The surface this binder covered combined helix, strand and loop, with a methionine, a tyrosine and exposed tryptophans lying among charged side chains. It belonged to our target, the molybdopterin synthase catalytic subunit from Pseudomonadota.

The target had this sequence: MSATVRVRVQEGDFDVASLQRSLLQGDAAEGAIATFTGYVRNSNNDRPVLALELEHYPGMTERSITSIARDACARWPLLAVGVVHRVGKLKPANQIVWVGVSAKHREAAFAACEFIMDYLKTRAPFWKKETGPDGSHWVDARQSDNERAGRW

The starting design was a minibinder of 94 residues: MKDFFEKLLKKVKNEKLKELLINNFSPQMEYTEKQLEKKAKEGDEEAAKELKEFRKFMKKKIKQFLEDELEGGLFGFSEEDLDEDFDIDEFFNQ

Predicted structure:
């Protein structure tokens, strides 16, 4: 039995309530949903953030995220996985990414949601440029993010 | 692309710049190339085409990153942080 996987990469915003409902298939098999929503913060490493631009590899990004979601489905007994990731220009308080997982029980839902986020932050082909008062700079991938992904 | 990236890292003298290159590019390259190489070896011609395009795209992204960091990045890198013989345009046009 294979889980339902839905992946979108888009510039436009998204509605988390609708996305959460989409994890339910109508047969009441789901005992748990775990979700994560990422947001643009107004600062990074104590520097103000005025804008964030997310660059990506079109087409390949979607396939990479789908592969990550399918890896999660292979590790845990999931019912549905959804991922929506924004690209392009974003501002503080904008949503960036949504991950949602449904499963029969909460342990699989929590673990898979966390796994998917850890891999998205390190394996998906996204690159971020922040704009602050002094200009634009690439955002470094954090060593802590690599360490978290490596635990899986 | 692994060989290309390793050759690039050998041209970088500054350990922080080397760390930034590894952290920002190595995980994506390893994950994506592994998936595409597997499919290409199984005879998937679409995956083989995508692998070539991915490698070209990644070289462009790495070149852009390096140029941006040398021009005015947060860490103040300069051409002194690269080998004296290193020419960015020449290296990336091979």

Every structure and binding outcome here came from computation, with nothing measured in the laboratory. Each round edited the best binder so far, which I'll call the reference. Residues are the binder's unless I assign them to the target.

Given the opening edits, Thr32→Ile and Phe57→Glu, the variant was expected to roughly equal the reference in binding. In helix 3, isoleucine gave up threonine's hydrogen bond to target Ser64 but packed against the target's Met60, Ser64 and Pro125. In helix 4, Glu57 kept target Tyr57 and lost target Trp127. Gains and losses may have cancelled, and neither edit was kept.

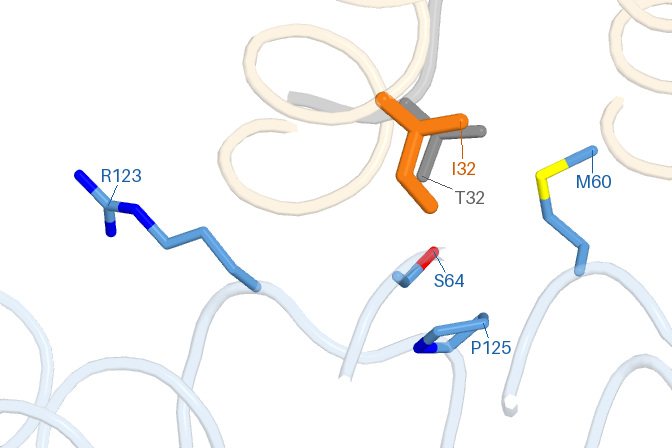
Thr32→Ile is shown with the old side chain gray, the new one orange, and target Met60, Ser64 and Pro125 blue. The close-ups each come from a single predicted structure, whose polar contacts are dashed; the text goes by what most predictions agree on, which may be fewer bonds.

Benchmarked against the reference, the Phe54→Ile variant ranked lower for predicted binding. This helix 4 ring had rested on the target's Tyr57 and Met60. The variant could not be placed reliably, but a smaller, branched side chain plausibly failed to span that patch.

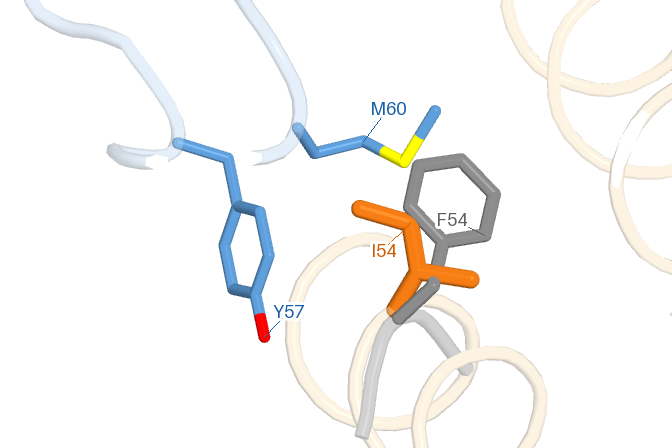
Phe54→Ile appears beside target Tyr57 and Met60.

After Phe57→Met and Leu74→Ala, the computed affinity was lower. Phe57 had touched the target's Tyr57 and Trp127, and Leu74, in a loop, the target's Arg47 and His137. Lost packing at either site could have been responsible, though no dependable complex emerged.

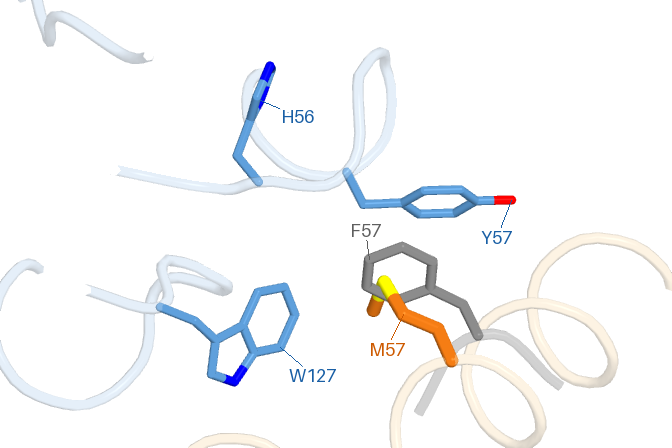
Phe57→Met is drawn with target His56, Tyr57 and Trp127.

Modelled binding after Glu19→Gln remained comparable. Neither side chain at this helix 2 position held a lasting contact with the target. Gln28 gained a hydrogen bond to target Trp127, but the starting design stayed the reference.

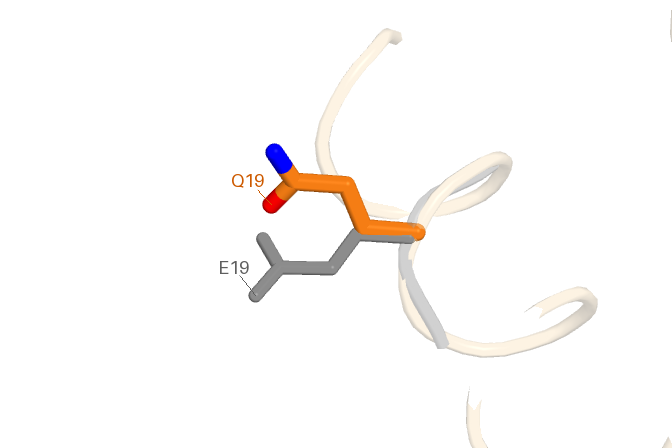
Glu19→Gln has no target residue near enough to draw.

Given Gln28→Glu and Glu53→Ser, the variant was expected to fall short of the reference. Gln28, in helix 3, had leaned on target Arg123, while Glu53, in helix 4, only grazed target Tyr57. An acid beside arginine might have seemed attractive, but the variant's placement was uncertain and the old contacts did not explain the loss.

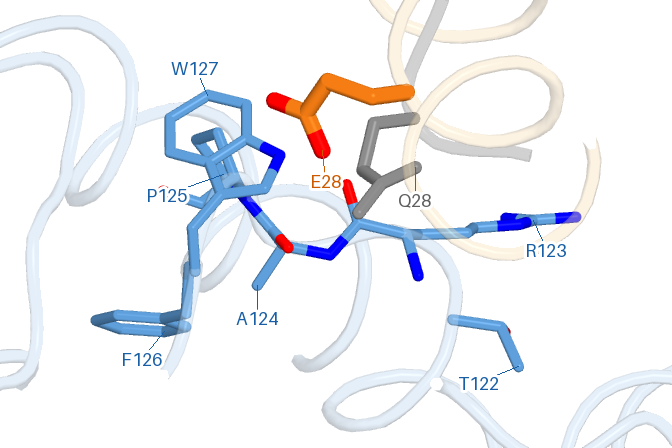
Gln28→Glu is set against the target stretch from Thr122 to Trp127.

Compared with the reference, the variant carrying Thr32→Tyr and Phe57→Val ranked higher for predicted binding. Tyr32 packed against the target's Arg63 and Ser64, leaving target Met60, and Val57 kept only target Tyr57. Nearby, Gln35 gained a hydrogen bond to target Ser67. The broad tyrosine ring may have fitted the target helix better, although neither edit was tested alone. Both went into the new reference.

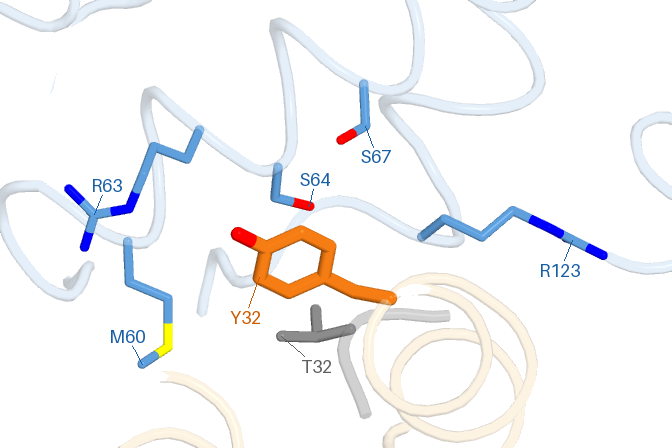
Thr32→Tyr appears with target Met60, Arg63, Ser64 and Ser67.

After Glu50→Asp and Glu69→Tyr, both in helix 4, the predicted affinity was far lower. Glu50 had formed a salt bridge with target Arg63, whereas Glu69 had sat near the like charge of target Asp140. The shorter aspartate perhaps could not reach its partner, but without a trustworthy structure the bulky tyrosine was also suspect.

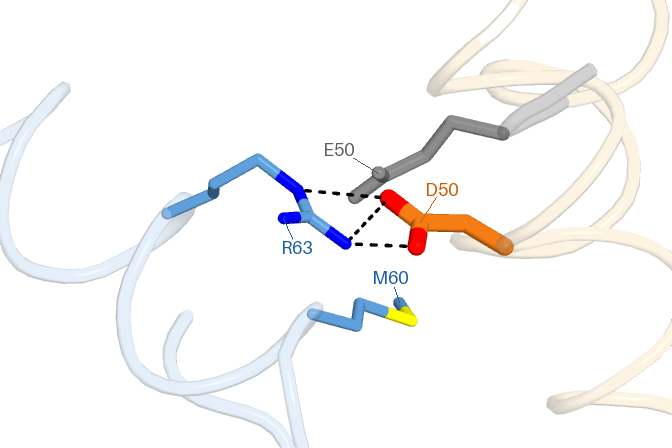
Glu50→Asp is shown near target Met60 and Arg63.

Computed binding deteriorated after Leu20→Lys and Asn23→Lys in helix 2. Lys20 kept the packing against target Asp140 and added a salt bridge to it. Lys23, however, lost asparagine's hydrogen bond to target Asn146 and merely brushed the surface. The new charge pair was apparently too little compensation.

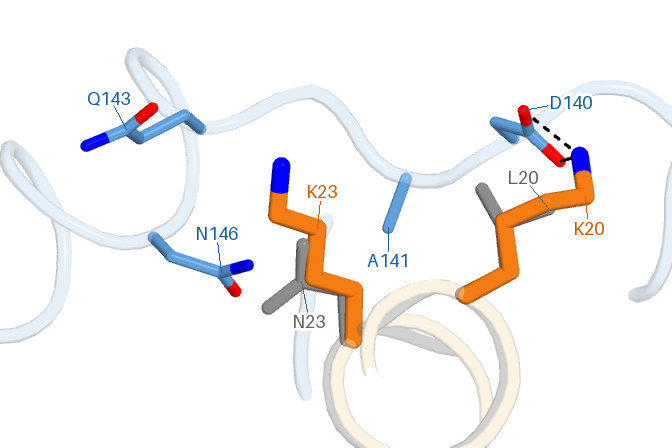
Leu20→Lys and Asn23→Lys are drawn with target Asp140, Ala141, Gln143 and Asn146.

Given Tyr31→Asn, the variant was expected to bind far more weakly than the reference. From helix 3, the tyrosine had nestled among the target's Ser67, Ile68, Asp71, Tyr119 and Arg123, hydrogen bonding to that aspartate and to the target backbone. No convincing complex resulted, probably because asparagine, though polar, lacked the ring's reach and surface.

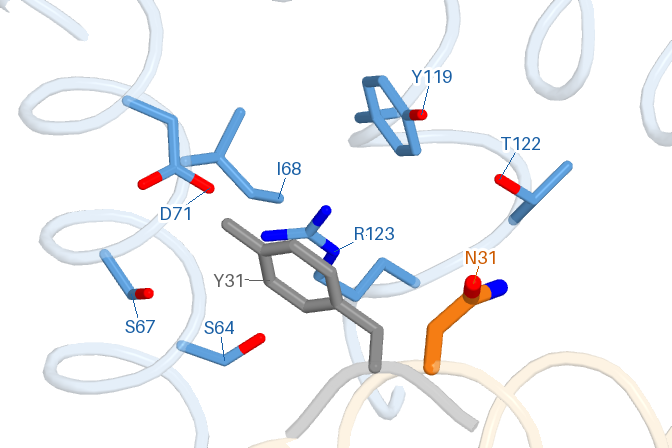
Tyr31→Asn appears among target Ser67, Ile68, Asp71, Tyr119 and Arg123.

Set against the reference, the variant with Phe25→Val and Phe54→Asn ranked far lower for predicted binding. Phe25, in a loop, had only skimmed target Trp127, while Phe54 lay against target Met60. The new arrangement was unresolved. As with isoleucine earlier, the result suggested that position 54 preferred a large ring, though Val25 may have contributed.

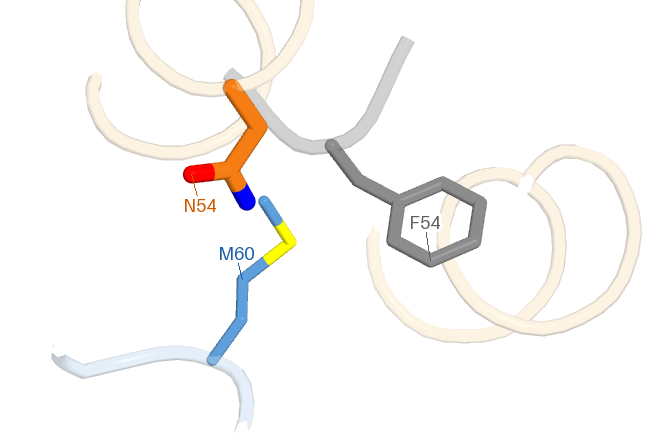
Phe54→Asn is shown beside target Met60.

After Glu50→Lys alone, the modelled affinity was much lower, and the binder had no clear placement. The edit put a positive charge where an acid had paired with target Arg63, presumably turning attraction into repulsion. Together with the aspartate round, it suggested that both charge and length mattered here.

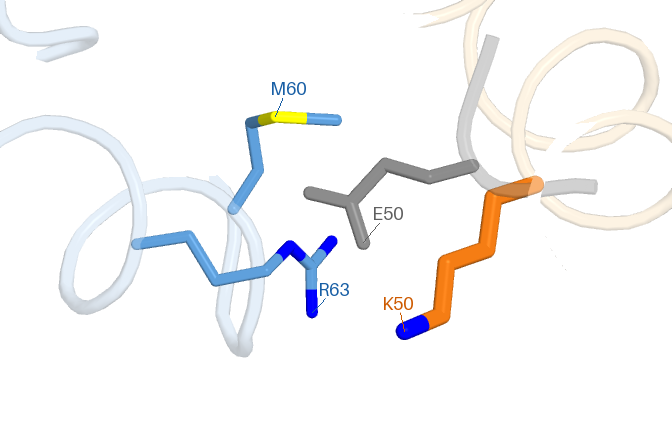
Glu50→Lys is drawn with target Met60 and Arg63.

Predicted binding after Lys61→Trp and Gly73→Thr deteriorated sharply. Lys61, in helix 4, had paired its charge with target Glu55 while lying against target Trp127, and tryptophan could not supply that salt bridge. Gly73 had scarcely met target His137, but replacing it may have restricted its loop. No reliable structure separated these possibilities.

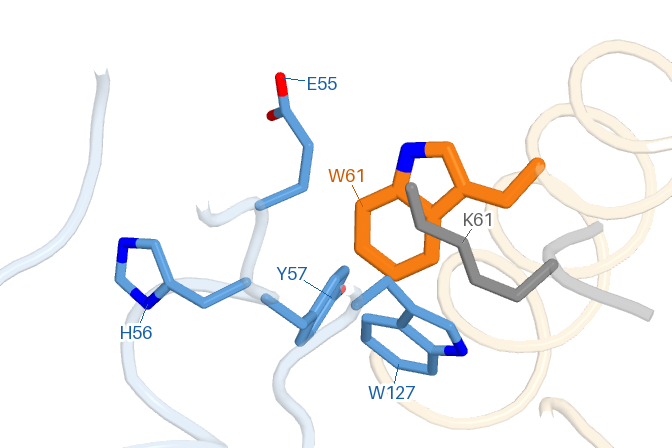
Lys61→Trp appears with target Glu55, Tyr57 and Trp127.

Given Met29→Phe, the variant was expected to surpass the reference, and the edit was carried forward. Curiously, neither residue at this helix 3 position touched the target consistently. Its neighbor Gln28 gained hydrogen bonds to the backbone of the target's Ala124 and Phe126, so the ring may have acted indirectly by settling the helix.

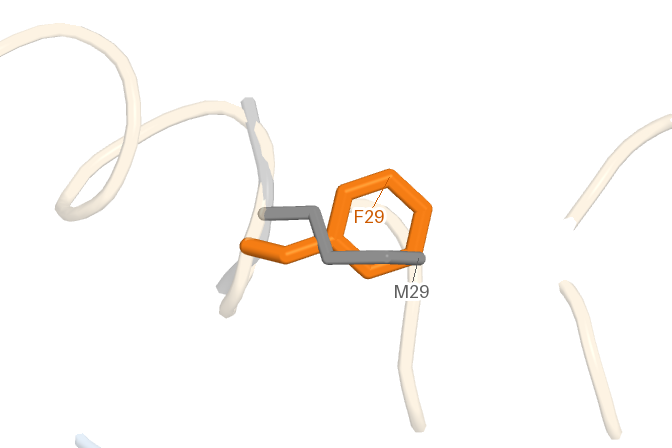
Met29→Phe is shown with no target residue within drawing distance.

Benchmarked against that new reference, the variant with Ser26→Gly and Gln28→Glu ranked higher for computed binding, and both edits stayed. Glu28 exchanged hydrogen bonds with the target's Ala124, Phe126 and Trp127 for one to target Ser64 and a salt bridge with target Arg123. The binder shifted, bringing Lys16 and Asn23 to target Asp140. Position 26 made no steady contact either way, but glycine in that loop may have permitted the move. Recall that Gln28→Glu had been in a losing pair, so its companion edit or the background seemed to matter.

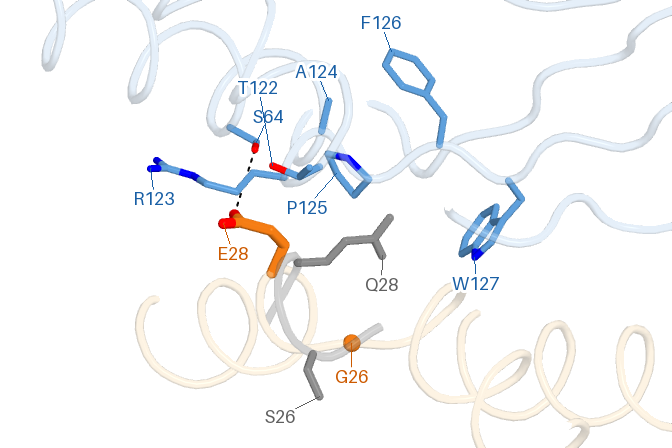
Ser26→Gly and Gln28→Glu are drawn with target Ser64, Arg123 and Trp127.

After Glu53→Met and Asp68→Asn, the expected affinity was far lower. Glu53 had hardly touched target Tyr57, but Asp68, in helix 4, had made a salt bridge with target Lys129 and a hydrogen bond to target Trp138. Neutralizing it seemed the likelier cause, though the edits came together and the variant's position was uncertain.

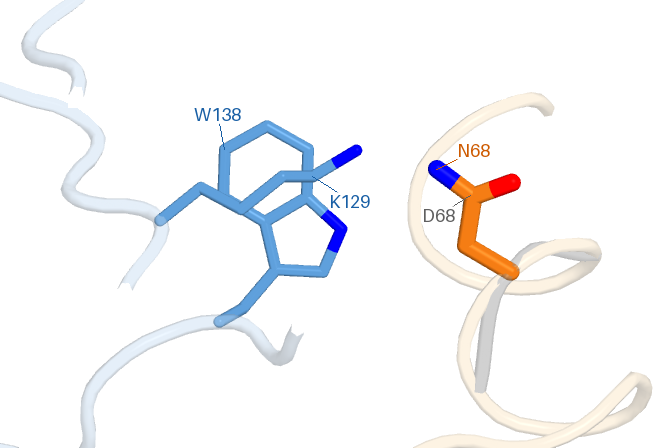
Asp68→Asn is shown by target Lys129 and Trp138, with the variant laid onto the earlier design's pose.

Modelled binding improved after the loop edits Leu74→Val and Phe75→Gln, and both joined the reference. Val74 left target Arg47 for the target's Asp134 and Gly135 while keeping target His137. Gln75 also met that histidine, where phenylalanine had held no regular contact. Elsewhere, Phe65 reached target Trp127, although the Lys16 salt bridge and the Glu28 hydrogen bond disappeared. The pair may have seated the loop more closely along the target strand.

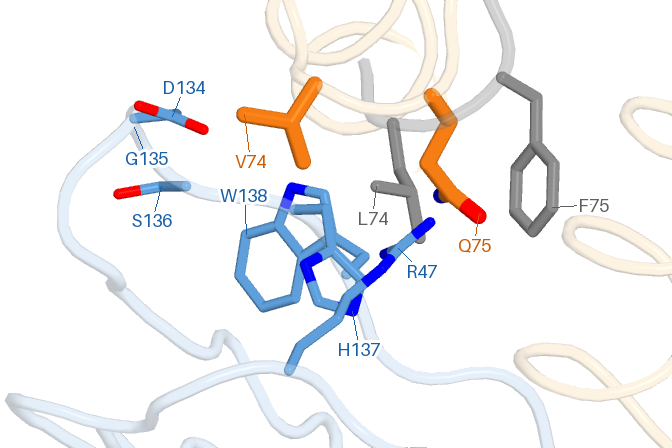
Leu74→Val and Phe75→Gln appear with target Arg47, Asp134, Gly135 and His137.

Given Glu53→Lys and Glu79→Leu, the variant was expected to bind about as well as the reference, which stayed unchanged. Position 53 only grazed target Tyr57 with either charge, and loop position 79 had no persistent partner, so there was probably little to disturb.

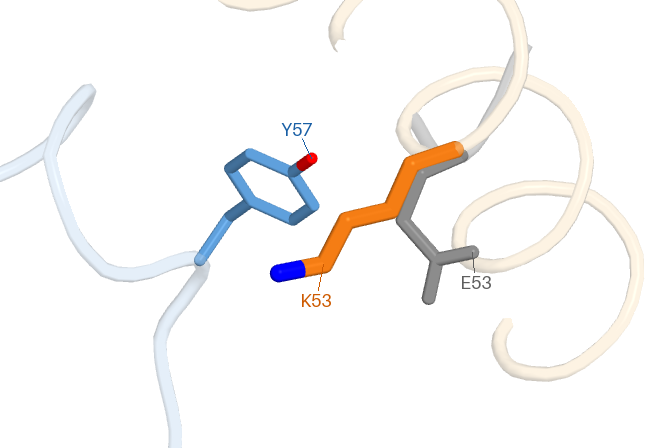
Glu53→Lys is shown beside target Tyr57.

Against the reference, the variant with Glu69→Pro and Val74→Ile ranked lower for predicted binding. Glu69 had packed against the target's His137 and Trp138 and hydrogen bonded to the latter's backbone, whereas proline just brushed target Ser136. Ile74 moved to the target's Trp138, Val139 and Asp140, and Leu20 and Asn23 lost their contacts with that aspartate. Despite new hydrogen bonds elsewhere, proline may have distorted helix 4, or isoleucine displaced the loop.

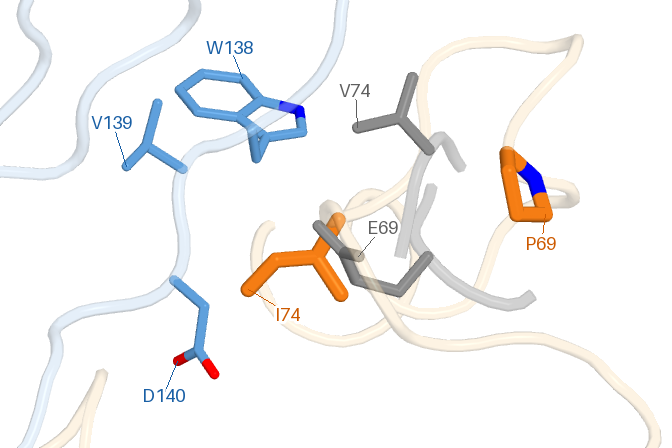
Glu69→Pro and Val74→Ile are drawn with target Trp138, Val139 and Asp140, with the old binder laid onto the new pose.

The best design therefore carried Ser26→Gly, Gln28→Glu, Met29→Phe, Thr32→Tyr, Phe57→Val, Leu74→Val and Phe75→Gln. It was predicted to bind far better than the start, with a confidently modelled interface.

This was its sequence: MKDFFEKLLKKVKNEKLKELLINNFGPEFEYYEKQLEKKAKEGDEEAAKELKEFRKVMKKKIKQFLEDELEGGVQGFSEEDLDEDFDIDEFFNQ

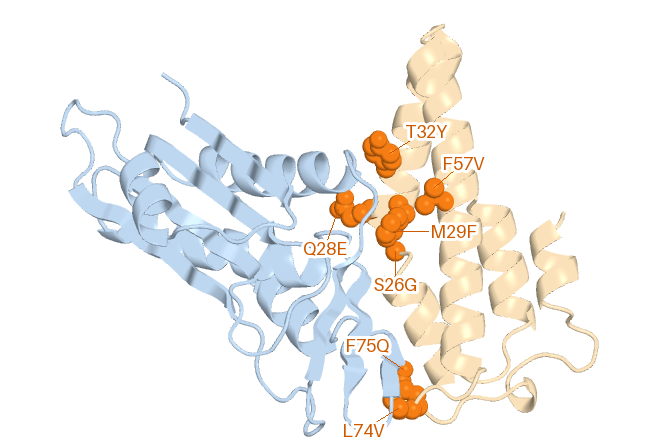
The whole final complex shows the target in pale blue, the binder in pale orange, and side chains changed from the start as orange spheres.

So what did this target want from a binder? The predictions favored aromatic and other nonpolar side chains over the target's Tyr57, Met60 and Trp127. In the final model, that cover included Phe25, Tyr32, Phe54, Val57, Met58, Phe65 and Phe29, which by then touched the target directly. Around it, they favored complementary charges, with Lys61 facing target Glu55 and Asp68 facing target Lys129. They also favored Gly26 together with Glu28 near target Arg123, and Val74 with Gln75 beside target His137.

Tyrosine at 31 and glutamate at 50 looked important when tested, although in the final model Tyr31 had no steady contact and Glu50 had turned to target Tyr57. The predictions argued against shrinking the rings at 31 and 54 or reversing the charge at 50. Less certainly, because those edits came in pairs, they also disfavored removing the charge at 61 or 68, placing lysines at 20 and 23, and putting proline at 69.